The target is a Toprim domain-containing protein from Bacillaceae, and the sequence used here may cover just one domain of it.

Target sequence: MAKVFSEKVILVEGRSDKLKLLTILAEATEIVCTNGTISNVKLEEILSPLEELPIYAFLDSDKSGEQIRSVVRKVYPEAIHLYTNPVYGEVANTPLDVLASILQRAKIKVKKEFLS

The binder is a 126-residue nanobody (VHH), starting from: QVQLVESGGGLVQAGGSLRLSCAVSGRLSSIYALGWFRQAPGKEREFVAGIGSRSGTTYVADSAKGRFTISRDNAKNSVYLQMDSLKPEDTALYYCAAKQFLRSADGSGYESIIYWGQGTQVTVSS

Predicted complex (target, then binder):
Amino acid sequence: MAKVFSEKVILVEGRSDKLKLLTILAEATEIVCTNGTISNVKLEEILSPLEELPIYAFLDSDKSGEQIRSVVRKVYPEAIHLYTNPVYGEVANTPLDVLASILQRAKIKVKKEFLS
Amino acid sequence: QVQLVESGGGLVQAGGSLRLSCAVSGRLSSIYALGWFRQAPGKEREFVAGIGSRSGTTYVADSAKGRFTISRDNAKNSVYLQMDSLKPEDTALYYCAAKQFLRSADGSGYESIIYWGQGTQVTVSS
């Protein structure tokens, strides 16, 4: 589906996170990677073409992820923050059914095989 | 809450032109995007062209690029699809669509709603 009818934007830390989410999602979603530490200016650069869409931050449950969330809270105060269970630490280490549950609770559509 | 009424469809010979109109009414706050989809018999509904409500950025499907132009008139709350160099494979029922995002009541996420018009038939004869 074309970007103009994309449902949401999900900000993740890296490509492995993006690929994992793509296996679960059932709606057209723009997934954007920070690829490490990010400044306010850099965050605005990567998100400005997408700022019309609802923004979700799905970042790791560690110091690096929290630093990025701090920037997101300042620049995009309406963004929804999603968290994985600290036992997994990272989005990439989180089981697909757990990721699907987190996404579904946040009103993001997931593929039929992950419903339940 | 959002109503879409298409007009301008009809029968046209290959190489001809048509202009489709979509009148948008109702509760227009939080409308993210407006656009056109089409569905030919026996096929899935497919994206044709869209326009961002705030940015005004336009997007046109590869099959229609260079031939179709989407535009809007905010004063009239209308979206237009100018269709030039029509081909028989453009024959379809054309739908206007609007996407609205609403934050859920508990604040956990954003709900999206897509509104569809009834469609207007475009038939391109060879």

Numbering runs sequentially along each chain and follows no antibody scheme. The site on the target includes an N-terminal stretch with hydrophobic V4 and F5 followed by charged E7 and K8, and a loop with acidic E51 and E52 followed by L53 and P54. It extends to strand residues Y56 and I80, nearby E78, and a basic stretch containing R105, K107 and K109.

At the start, binder A33, F37, F47, Y59, A97 and K99 gather around target V4 and F5. CDR2 meets target E52, and CDR3 reaches from target E7 across to K107. Every gain, loss or lack of change described here is a computed estimate, as is every structure, and none is a measurement.

## Design 1: G52N

G52N in CDR2 leaves predicted affinity about where it was. The glycine only grazes target V4 and E52, whereas the asparagine rests against E52. Binder R103 also settles against target I80, but binder S55 loses its hydrogen bond to target E52, so the gains and the loss may cancel. The starting sequence remains the best design so far.

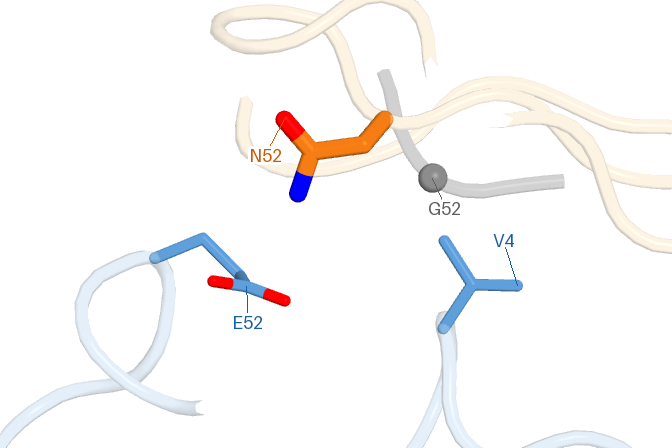
G52N beside target V4 and E52, with the old side chain in gray, the new one in orange and target residues in blue. Dashes in these pictures mark polar contacts in a single prediction; the text goes by what most predictions agree on, which may be fewer bonds.

## Design 2: R54L and S55R

With R54L and S55R together in CDR2, the predicted effect is neutral. Leucine keeps the backbone hydrogen bond that binder R54 makes to target E52. Arginine at 55 replaces serine's hydrogen bond to E52 with a backbone one, and lies against target E51 in a salt bridge. A positive charge suits this acidic loop, but the pair only moves one along by a residue, which may explain the even result. Neither edit is kept.

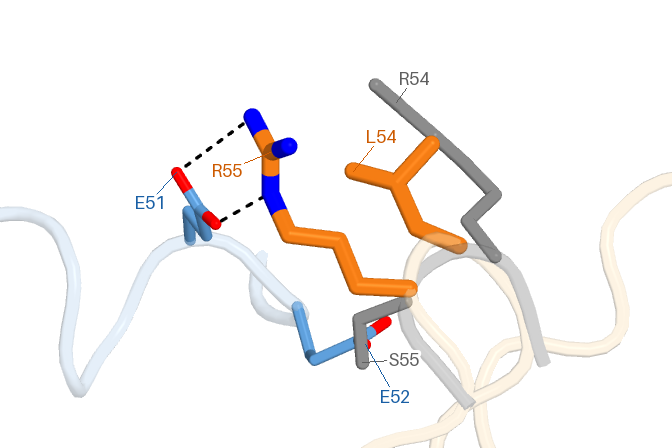
R54L and S55R near target E51 and E52, with the old binder laid onto the new pose.

## Design 3: R54H

Predicted affinity falls with R54H in CDR2. The arginine makes a backbone hydrogen bond to target E52, while the histidine variant cannot be placed reliably on the target. A shorter, mostly uncharged ring may be a poorer neighbor for the acidic loop. The edit is dropped.

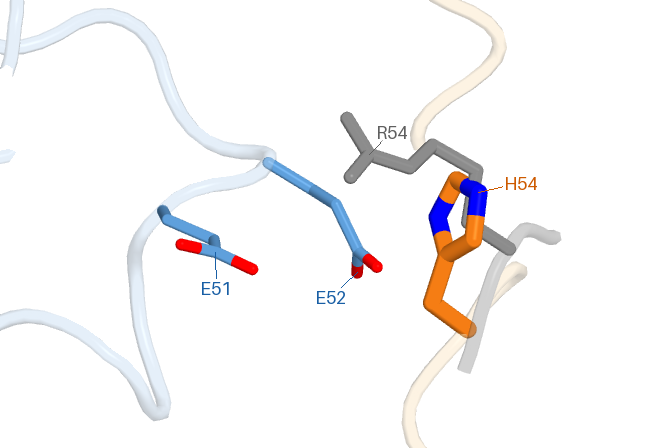
R54H with target E51 and E52.

## Design 4: R54Y

The R54Y variant is expected to be a much weaker binder than the start. No dependable complex emerges, so the fate of the backbone bond to target E52 is unknown. Charge loss may not be the whole story: both rings do badly here, while leucine is tolerated, at least alongside S55R. That suggests a rigid ring fits this part of CDR2 poorly, and R54 stays.

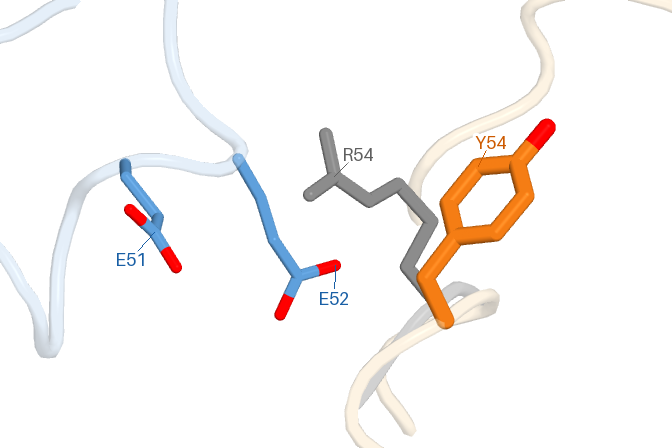
R54Y laid onto the earlier design's pose, next to target E51 and E52.

## Design 5: Y110R

For Y110R in CDR3, the predicted effect is negative. The tyrosine lies against target P54, Y56 and I80, makes backbone hydrogen bonds to K8 and Y56, and bonds to the backbone of E78. The arginine variant has no trustworthy binding geometry. A flexible, charged chain probably cannot replace a flat ring on this largely nonpolar patch, and the start is still the best design so far.

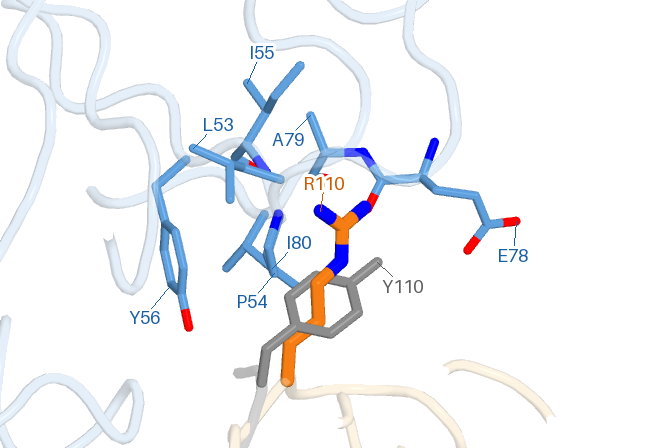
Y110R laid onto the earlier design's pose, among target residues including P54, Y56, E78 and I80.

## Design 6: G52N and E111W

Combining G52N in CDR2 with E111W in CDR3 makes predicted affinity rise. Binder N52 now hydrogen-bonds to target E52, which glycine hardly reaches, while binder R54 and S55 lose their hydrogen bonds to that residue. Tryptophan at 111 sits against target K107, as the glutamate does, and its broad ring may cover the lysine's hydrocarbon stem better.

Since G52N alone is neutral, the gain appears to need E111W, either by itself or in cooperation with N52. Both edits are carried forward in the best design so far.

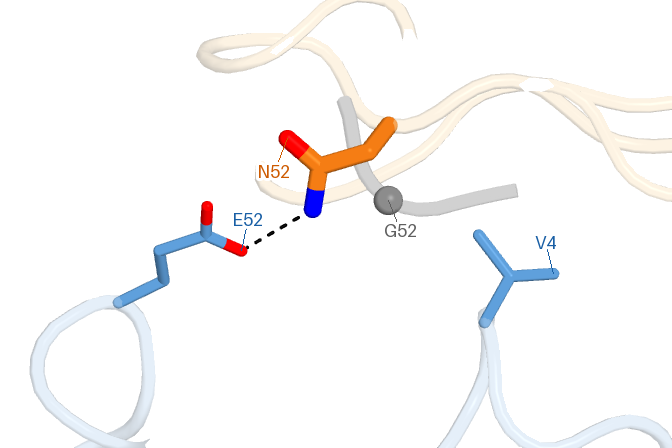
G52N with target V4 and E52.

## Design 7: S55R and K99L

With S55R in CDR2 and K99L in CDR3, the design is expected to be a stronger binder. Binder S55 only brushes target E52, and the arginine finds no lasting partner. Leucine at 99 still presses on target F5 but gives up lysine's hydrogen bond to the F5 backbone and its salt bridge with target E7. Binder S112 gains a hydrogen bond to target K8.

A nonpolar neighbor for F5 may be worth more than the lost polar bonds, though this design cannot separate the two edits. Both are kept.

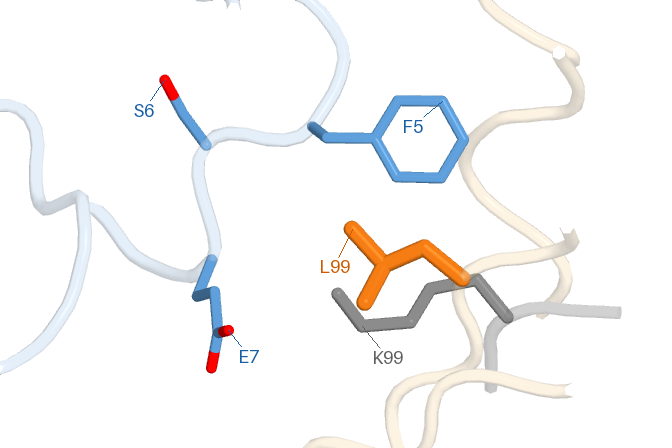
K99L beside target F5, S6 and E7.

## Design 8: F101Y

Predicted affinity falls sharply with F101Y in CDR3. The phenylalanine nestles against target E7, L53 and P54, and the tyrosine variant yields no reliable placement. The only addition is a hydroxyl, which may lack room or be buried without a partner. Design 7 remains the best design so far.

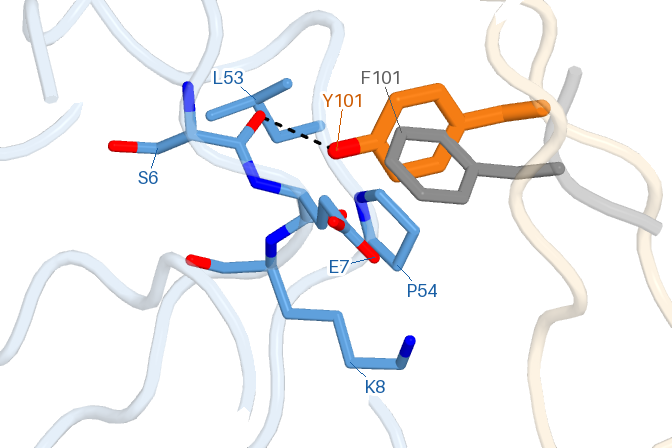
F101Y among target S6, E7, K8, L53 and P54.

## Design 9: R54K and S104Y

The predicted effect of R54K in CDR2 with S104Y in CDR3 is strongly negative. In the best design so far, binder R54 lies against target E52 in a salt bridge, and binder S104 touches target K107. The variant's contacts are too uncertain to read. Lysine keeps the charge but changes its reach, and tyrosine is far bulkier than serine, so either could be responsible. Both are discarded.

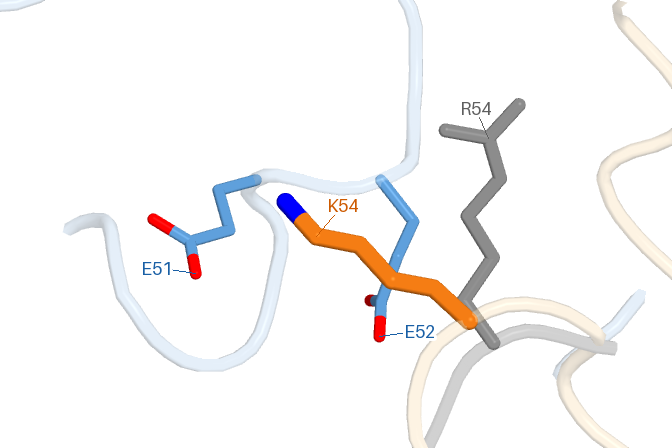
R54K near target E51 and E52.

## Design 10: A33Y and Y59M

A33Y in CDR1 with Y59M in CDR2 is expected to give a far weaker binder. Binder A33 sits against target V4 and F5, and binder Y59 against V4, but the edited nanobody has no well-defined position on the target. Tyrosine may overfill the alanine's space, methionine may cover V4 less well than a ring, or both. Neither is carried forward.

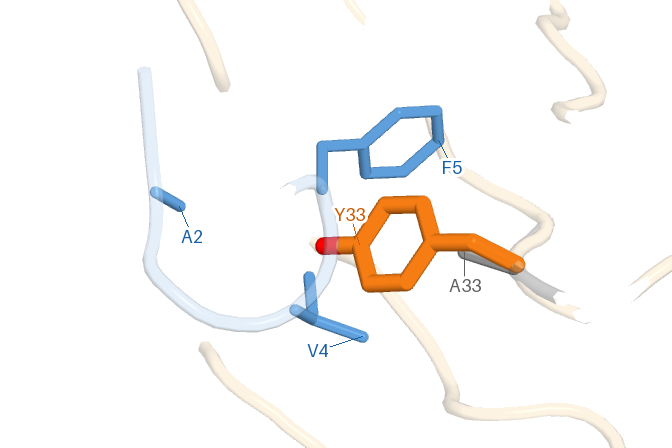
A33Y laid onto the earlier design's pose, with target A2, V4 and F5.

## Design 11: F101I

Predicted affinity rises with F101I in CDR3. Isoleucine keeps the contacts with target E7 and P54 and lets go of L53. Elsewhere, binder R55 gains a salt bridge with target E51, and binder L99 now reaches target E7. Together with F101Y, this suggests a tight space where a smaller hydrophobic side chain lets neighboring residues settle closer. This becomes the best design so far.

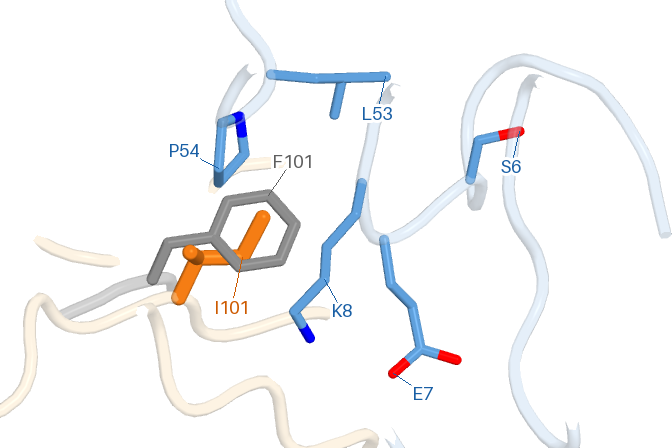
F101I among target S6, E7, K8, L53 and P54.

## Design 12: L99K

L99K restores the original CDR3 lysine, and the predicted effect is strongly negative. Leucine rests on target F5 and E7. Lysine keeps F5 and hydrogen-bonds to the backbone of target S6, but its earlier salt bridge with E7 does not return. Binder I101 also loses target E7 and binder S112 loses its bond to target K8, although binder R103 gains one to the backbone of target E78.

This single edit shows that the predictions prefer leucine in this background, plausibly because burying a charge beside F5 is costly. L99 stays.

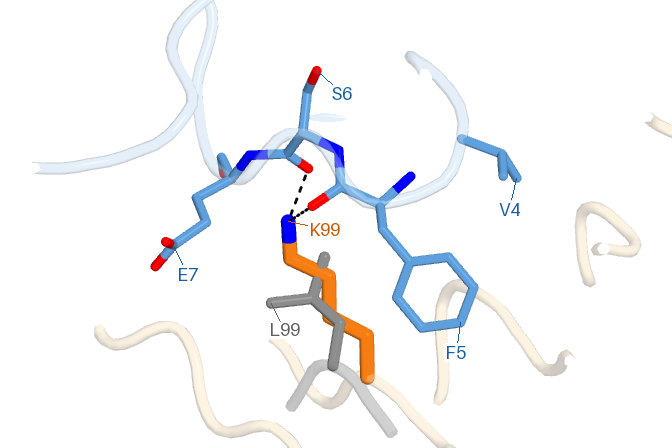
L99K beside target V4, F5, S6 and E7.

## Design 13: A98M

With A98M in CDR3, the nanobody is expected to be a much weaker binder. The alanine has only a glancing contact with target F5, and the variant gives no credible complex, so the contacts do not explain the loss. Methionine may disturb the base of the loop, between binder A97 and L99. The edit is not kept.

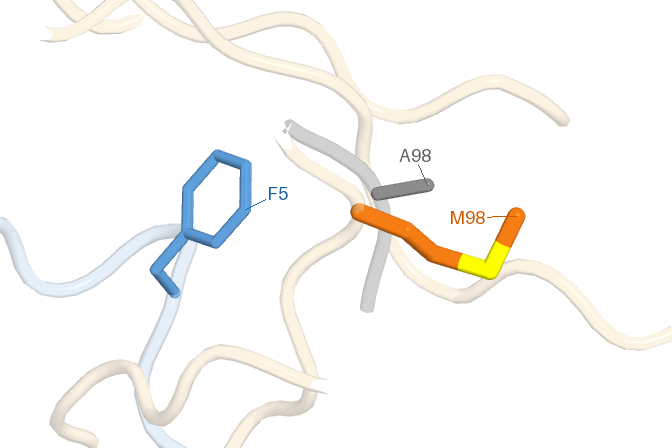
A98M laid onto the earlier design's pose, near target F5.

## Design 14: A33W and R54K

Predicted affinity falls steeply when A33W in CDR1 accompanies R54K in CDR2. Before the edits, binder A33 contacts target V4 and F5, and binder R54 leans on target E52. Afterward, the arrangement is unresolved. Crowding at 33 would fit design 10 too, but R54K also appears in the unfavorable design 9, so neither edit can take sole blame. Both are dropped.

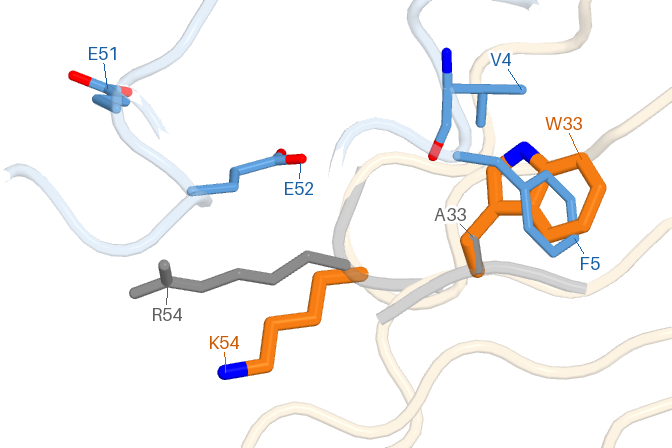
A33W and R54K laid onto the earlier design's pose, with target V4, F5, E51 and E52.

## Design 15: L102D and S104L

The CDR3 pair L102D and S104L has a large negative predicted effect. Neither leucine nor aspartate at 102 holds a contact with the target, and position 104 touches target K107 before and after.

The losses lie further along the loop. Binder S108 loses its hydrogen bonds to target K107 and the R105 backbone, and binder Y110 loses its backbone bond to target K8, while binder R103 gains a bond to the backbone of target E78. One or both edits may reshape CDR3. Design 11 is still the best design so far.

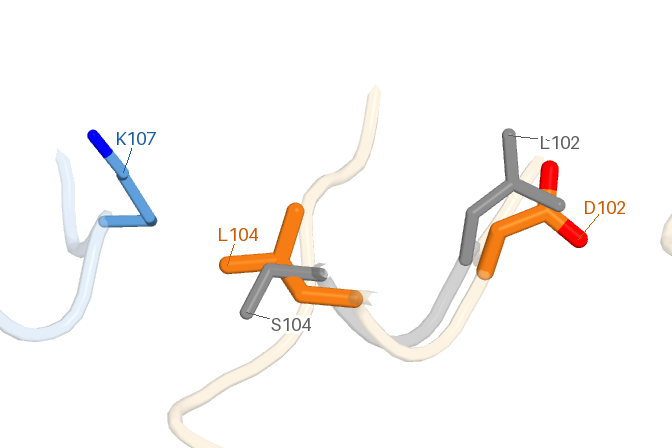
S104L and L102D with target K107.

## Design 16: Y59L

Y59L in CDR2 is expected to make a far weaker binder. The tyrosine lies against target V4, and the leucine variant cannot be positioned with any certainty. Hydrophobicity alone seems insufficient here, and the ring's shape or reach may matter, which would also fit the design containing Y59M. Y59 is retained.

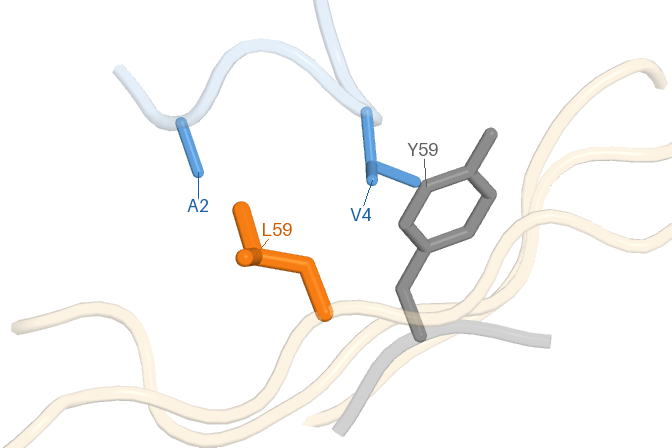
Y59L next to target A2 and V4.

## Design 17: R103Y

With R103Y in CDR3, predicted affinity falls a long way. The arginine only skims target E78 and I80, and tyrosine makes no persistent contact. Yet binder S104 loses its contact with target K107, and binder S108 loses its hydrogen bonds to K107 and the target R105 backbone. The arginine may therefore help hold the loop in shape. The edit is rejected.

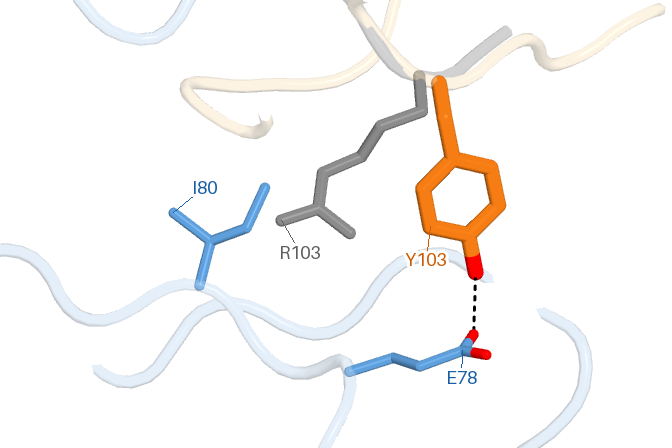
R103Y near target E78 and I80.

## The best design overall

Design 11 is the best overall, carrying G52N, S55R, K99L, F101I and E111W. It is expected to be a much stronger binder than the start, and its interface is predicted with confidence.

Final sequence: QVQLVESGGGLVQAGGSLRLSCAVSGRLSSIYALGWFRQAPGKEREFVAGINSRRGTTYVADSAKGRFTISRDNAKNSVYLQMDSLKPEDTALYYCAALQILRSADGSGYWSIIYWGQGTQVTVSS

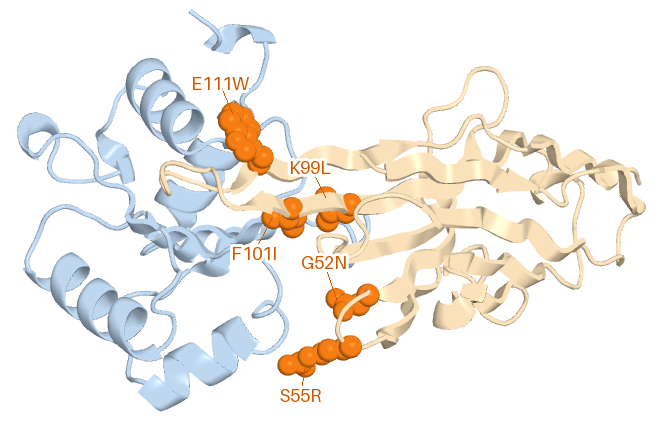
The whole final complex, with the target in pale blue, the binder in pale orange and side chains that differ from the start as orange spheres.

## What this target wants from a binder

The predictions favor a hydrophobic surround for target V4 and F5, built from binder A33, F37, F47, Y59, A97 and L99. Leucine is preferred to lysine at 99, even with target E7 nearby, and tyrosine to leucine at 59. At binder position 101, against target E7 and P54, compact isoleucine does better than either aromatic residue tried.

At the target's acidic loop, the favored design offers polar and positive side chains. Binder N52 hydrogen-bonds to target E52, binder R54 rests against it, and binder R55 forms salt bridges with target E51 and E52, although neither G52N nor S55R shows a gain by itself.

In CDR3, the predictions favor tyrosine at 110 over target P54, Y56 and I80, and tryptophan at 111, tested alongside N52, against target K107. Small polar binder residues complete this surface, with S104 and S108 at the basic stretch and S112 bonding to target E7, K8 and K109.

On the binder, the predictions argue against rings at 54, methionine at 98, tyrosine at 101 and arginine at 110. Bulk at 33 or 104 and aspartate at 102 also look unfavorable, though that evidence comes only from paired edits. Binder A98 and R103 are best left as they are, since a residue that scarcely meets the target can still carry a large predicted cost when it changes.